# Substitutions in a Minibinder Against a Lipoyl-Binding Domain

The target was the lipoyl-binding domain of the dihydrolipoyllysine-residue acetyltransferase component of the bovine pyruvate dehydrogenase complex. The site spanned strands and adjoining loops, mixing hydrophobic side chains, exposed backbone and glutamates.

Target sequence: HQKVPLPSLSPTMQAGTIARWEKKEGEKINEGELIAEVETDKATVGFESVEECYMAKILVAEGTRDVPVGAIICITV

Starting binder, 81 residues: DARRRFFRRTRDRLPGLPDSEARRVFKRKLLAAERELSLDALRAAFVDYFAATGGESSVANRPGYEMYAALATFERMLRNQ

Modelled complex:
């Protein structure tokens, strides 16, 4: 399985807010599908999967503010 | 290979960017980066693109930021292999 960090979703981002999860635990995630909507310092952007996987566990609750870049936000398989 | 597929997906997203000179410049840099399969060159192309579209933190720049976010995710995936 994969530990998924919050990536730097804008060039100047240091932290972000998980505005909404688009996938539920157990749900299949196809390549290019949205996993979450993330509020950055520049815009609210979709966080997309780059591979086919399944959501195994959500670690950071929807609405959590100031989540640092690099923090593990979910687990996929 | 995964890099070739990623560059193809990125190229396919170009029409989502506002039609502009900045997009035309970005396309040239993207195609050059793709020939080398260079993620560093692609990242540099994004930095130049955001500099050229200056300060836009609006809906107009959201597609560019989403493409950038996909690059960052792909780079982290490669580090984890």
């Amino acid at each position: 399985h994969q530990k998924v960090p919050l990536p730097s979703l804008s060039p100047t981002m240091q932290a972000g807010t998980i505005a909404r999860w688009e996938k539920k635990e157990g749900e299949k995630i196809n390549e290019g599908e949205l996993i979450a909507e993330v509020e950055t310092d520049k815009a609210t952007v979709g966080f997309e999967s780059v591979e086919e996987c399944y959501m195994a566990k959500i670690l950071v609750a929807e609405g959590t503010r100031d989540v640092p870049v690099g923090a593990i936000i979910c687990i996929t398989v | 290979d995964a890099r070739r597929r990623f560059f193809r997906r990125t190229r396919d997203r170009l029409p989502g960017l506002p039609d502009s000179e900045a997009r035309r410049v970005f396309k040239r840099k993207l195609l050059a980066a793709e020939r080398e399969l260079s993620l560093d060159a692609l990242r540099a192309a994004f930095v130049d693109y955001f500099a050229a579209t200056g300060g836009e933190s609006s809906v107009a720049n959201r597609p560019g930021y989403e493409m950038y976010a996909a690059l960052a995710t792909f780079e982290r995936m490669l580090r984890n292999q």

The binder initially laid helix 4 across the site, while R9 and R13 on helix 1 formed salt bridges with target glutamates. All structures and effects were computed, and nothing was measured in a laboratory. Each trial modified the best design so far, termed the incumbent.

## 1. T73L

The first trial placed leucine at binder T73, which lay in helix 4 against target F47 and V50. Predicted binding after T73L was worse than that of the incumbent, and threonine stayed. No reliable pose emerged, so crowding by the larger leucine was only a possible explanation.

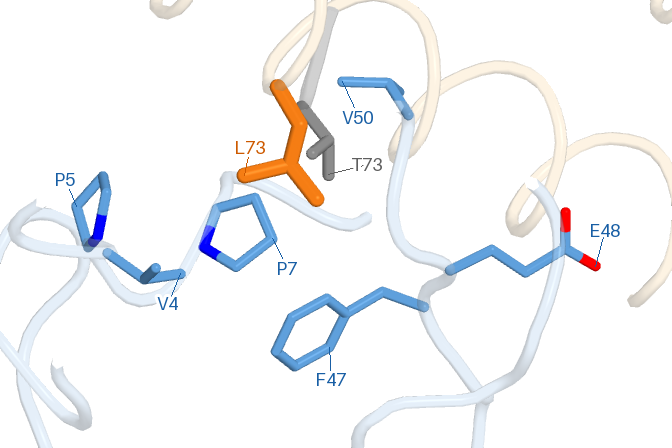
T73L near target P5, F47 and V50, with the old side chain gray, the new one orange and target residues blue. Each close-up shows one of several predicted models, with close polar atoms joined by dashes; the discussion ignores those that don't recur across predictions.

## 2. T73S

T73S kept the hydroxyl but removed the methyl group from the same threonine, beside target F47 and V50. The computed verdict was essentially no change, and the substitution was not adopted. The pose was again uncertain, although the two trials suggested that this position tolerated shrinking better than enlargement.

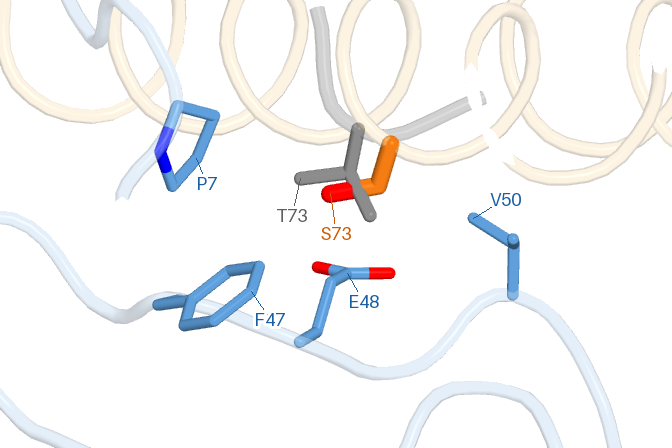
T73S with target P7, F47, E48 and V50.

## 3. A69G

A69G removed the helix 4 methyl group that rested on target L9. The variant's predicted affinity was higher than the incumbent's, and it became the new incumbent.

G69 only grazed target P7, S8 and L9. However, binder Y65 exchanged target P11 for V45, and binder E66 and A70 gained contact with target G46 and E48, respectively. Glycine usually costs helix stability, but here the missing side chain may have let the helix settle closer to the target strand.

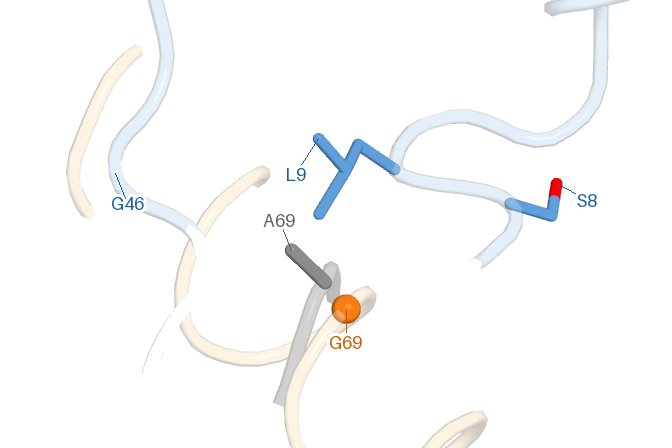
A69G with target S8, L9 and G46.

## 4. R62Q, G69S and N80R

This trial combined R62Q, G69S and N80R in helix 4. R62 had formed a salt bridge with target E37, G69 had skimmed the target's P7–L9 loop, and N80 had scarcely reached target Q2. In silico, the combination lowered affinity, and it was discarded.

Q62 hydrogen-bonded to the backbone of target T44, S69 met target L9, and R80 gained a hydrogen bond to target Q2 and a salt bridge to E51. Meanwhile, binder Y68 lost target L9, and binder E66 approached the like-charged target E48. Renewed bulk at position 69 may have shifted the helix, but no substitution was tested separately.

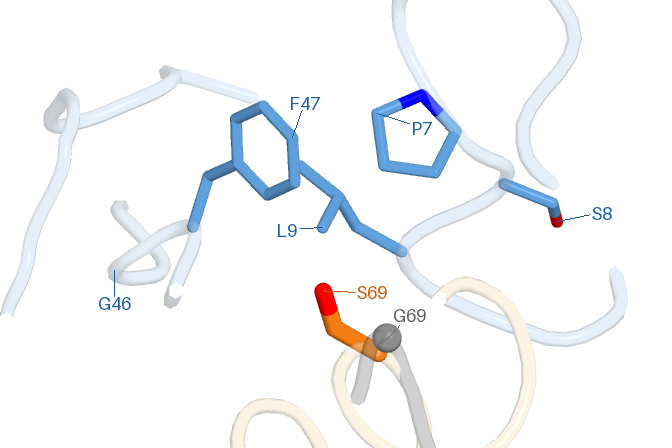
G69S with target P7, S8, L9, G46 and F47.

## 5. R62L, G69S and M77L

Here G69S, facing the target's P7–L9 loop, accompanied R62L and M77L. R62 had paired with target E37, and M77, further along helix 4, had contacted target V50 and E51. Introducing all three brought a steep decline in predicted binding, and none was kept. Without a dependable pose, the loss could not be traced to particular contacts.

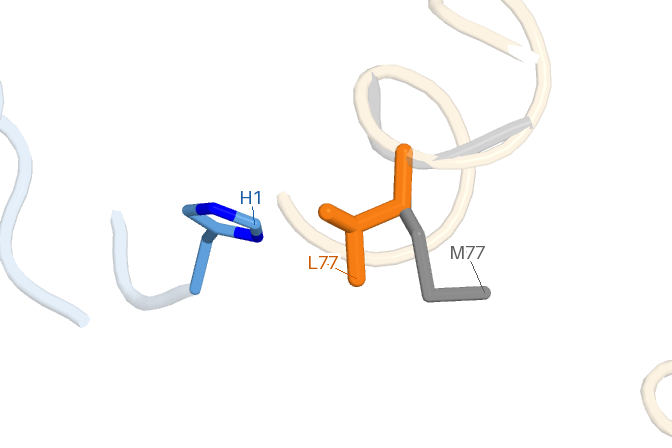
M77L with target H1, the old binder superimposed on the new pose.

## 6. M77R

M77R put a positive charge where methionine had touched target V50 and E51. Modelled binding was on par with that of the incumbent, which remained in place.

R77 formed a hydrogen bond to target Q2 and a salt bridge with target E51. However, binder T73 lost target F47, binder F74 lost target V50, and binder E66 neared target E48. The polar gains and these costs may have cancelled.

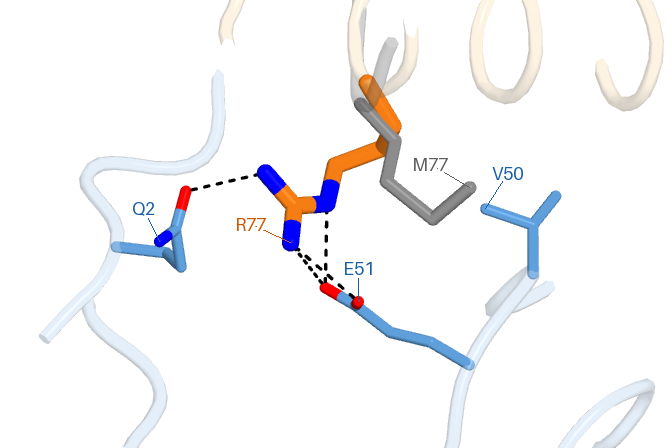
M77R with target Q2, V50 and E51.

## 7. R62Q, G69F and T73H

R62Q replaced the partner of target E37, G69F the glycine beside target P7–L9, and T73H the threonine against target F47 and V50. The prediction was a large loss of binding, and the incumbent stood. The binder could not be placed with confidence. Two rings on a closely fitting helix face plausibly obstructed docking, although the three effects could not be separated.

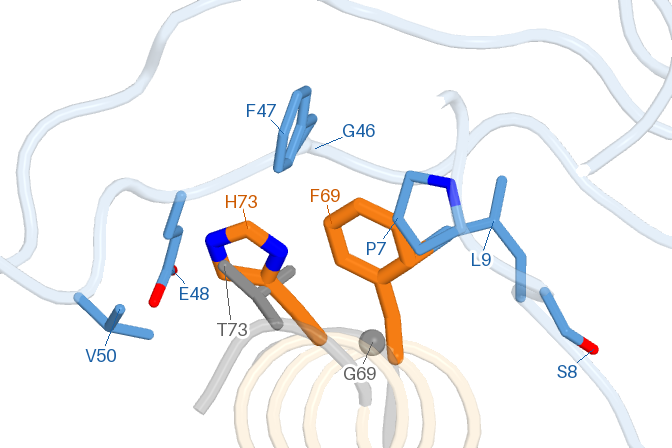
G69F and T73H with target P7, L9, F47 and V50.

## 8. R76L

R76L exchanged the helix 4 arginine lying on target P5 for a shorter, branched hydrophobe. The calculation indicated lower affinity, and leucine was rejected.

L76 touched target P5 and P7, and binder loop residues G55 and S57 gained hydrogen bonds to target K42 and A43. Binder Y65 moved from target V45 back to P11, and binder A70 left target E48. The seating obtained with A69G may therefore have been partly undone.

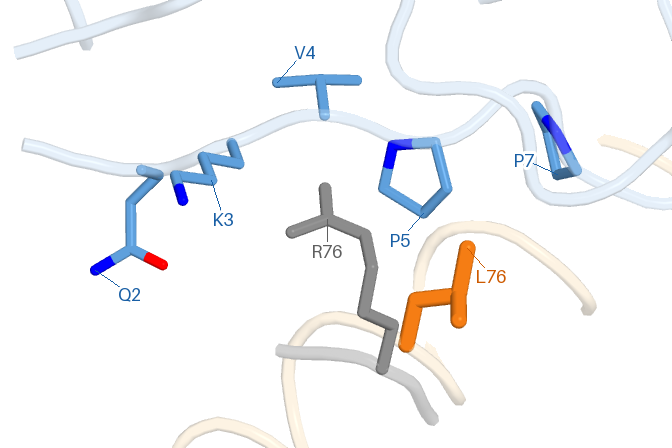
R76L with target Q2, K3, V4, P5 and P7.

## 9. R76Y

R76Y placed an aromatic ring at the same position over target P5. Its introduction gave a slight improvement in predicted binding, and it was carried forward.

Y76 retained that contact, while binder A70 lost target E48 and binder E66 drew near that glutamate. Aromatic rings often stack well on proline, which may have accounted for the small advantage.

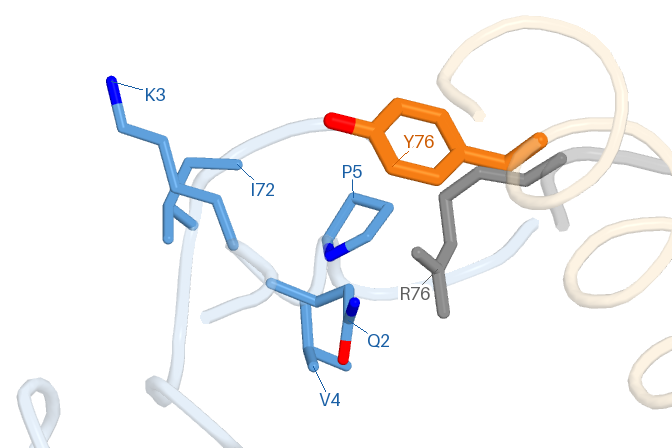
R76Y with target Q2, K3, V4, P5 and I72.

## 10. M77R

M77R was next applied to the Y76 incumbent, in which methionine contacted only target E51. Predicted binding was slightly better than the incumbent's, and arginine was retained.

R77 engaged target Q2 and E51 as in trial 6, so those bonds alone did not explain the difference. This time no contacts were lost elsewhere, which perhaps left a small net benefit.

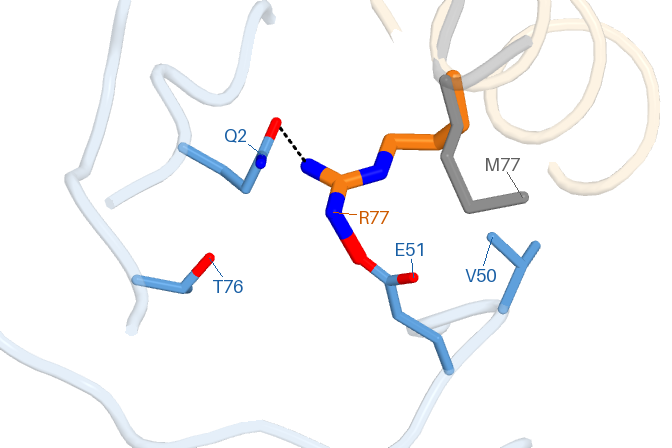
M77R with target Q2, V50, E51 and T76.

## 11. R77L

R77L replaced the arginine that hydrogen-bonded to target Q2 and paired with target E51. The computed result was no appreciable change, so R77 stayed.

L77 kept only packing against target E51. Binder Y76 gained a hydrogen bond to the backbone of target K3, and binder G55 and S57 engaged target K42. Either these contacts compensated, or the arginine's polar bonds had contributed little.

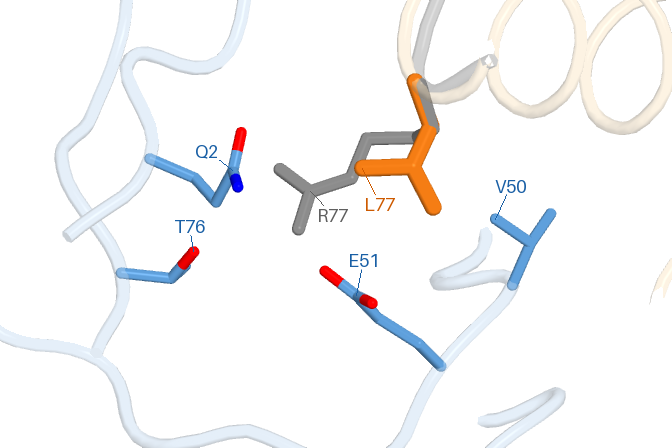
R77L with target Q2, V50, E51 and T76.

## 12. R13K, A72N and F74L

R13K in helix 1 was combined with A72N and F74L in helix 4. R13 had paired with target E48, A72 had brushed target P7 and S8, and F74 had leaned on target V50. The variant's modelled affinity was far higher than the incumbent's, and all three substitutions were kept.

K13 preserved the salt bridge and L74 the hydrophobic contact, while N72 added a hydrogen bond to the backbone of target S8. Binder R5 also reached target E31, and binder Y65 reached target L9. An amide anchoring the exposed loop backbone was a plausible cause, but its contribution was not isolated.

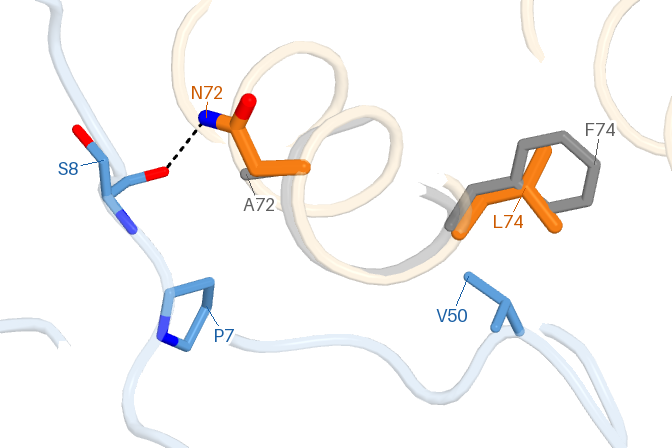
A72N and F74L with target P7, S8 and V50.

## 13. K13R, Y76W and R77L

K13R, Y76W and R77L altered the binder residues contacting, respectively, target E48, target P5, and target Q2 and E51. In silico, the set reduced affinity, and it was dropped.

R13 kept the salt bridge, W76 spread across target Q2 through P5, and L77 lacked the arginine's polar bonds. Binder Y65 lost target L9. Since R77L alone had been neutral in an earlier incumbent, the bulkier ring or the restored R13 seemed the likelier cause.

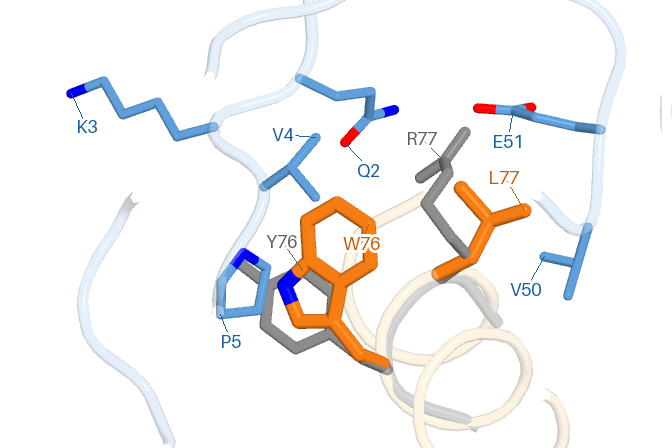
Y76W and R77L with target Q2, K3, V4, P5 and E51.

## 14. R77N

R77N substituted a short, neutral amide for the arginine bridging target Q2 and E51. It produced no real shift in predicted binding and was not adopted. N77 kept the hydrogen bond to target Q2 but lost E51, again suggesting that this salt bridge was dispensable.

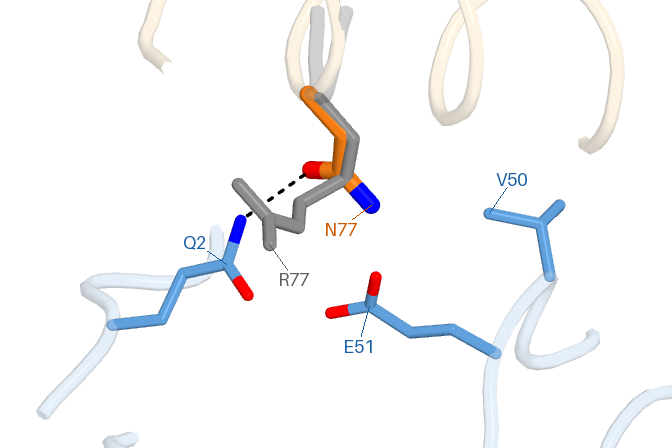
R77N with target Q2, V50 and E51.

## The resulting design and the target's preferences

The best design arose in trial 12 and carried R13K, A69G, A72N, F74L, R76Y and M77R. Its interface was modelled confidently, and its predicted binding was far better than that of the starting binder.

Final sequence: DARRRFFRRTRDKLPGLPDSEARRVFKRKLLAAERELSLDALRAAFVDYFAATGGESSVANRPGYEMYGALNTLEYRLRNQ

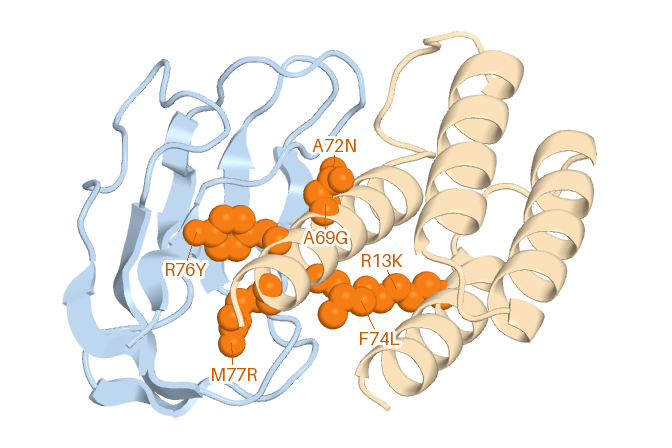
The final complex, with the target pale blue, the binder pale orange and side chains differing from the start as orange spheres.

The predictions favored a closely seated helix 4. Binder Y65 and Y68 covered the target's S8–P11 loop, R62 and E66 hydrogen-bonded to the backbone of target T44 and G46, and T73 and L74 together covered target F47 and V50. On helix 1, the positive R5, R9 and K13 complemented target E31 and E48.

Within this arrangement, they favored glycine at binder position 69, a small hydroxyl-bearing residue at 73 and, slightly, tyrosine at 76. Asparagine at 72 was favored as part of a set with lysine at 13 and leucine at 74, whereas position 77 accepted arginine, leucine or asparagine about equally. The predictions argued against leucine at 73 or 76 and, on the weaker evidence of combined substitutions, against enlarging G69, replacing R62 or placing tryptophan at 76.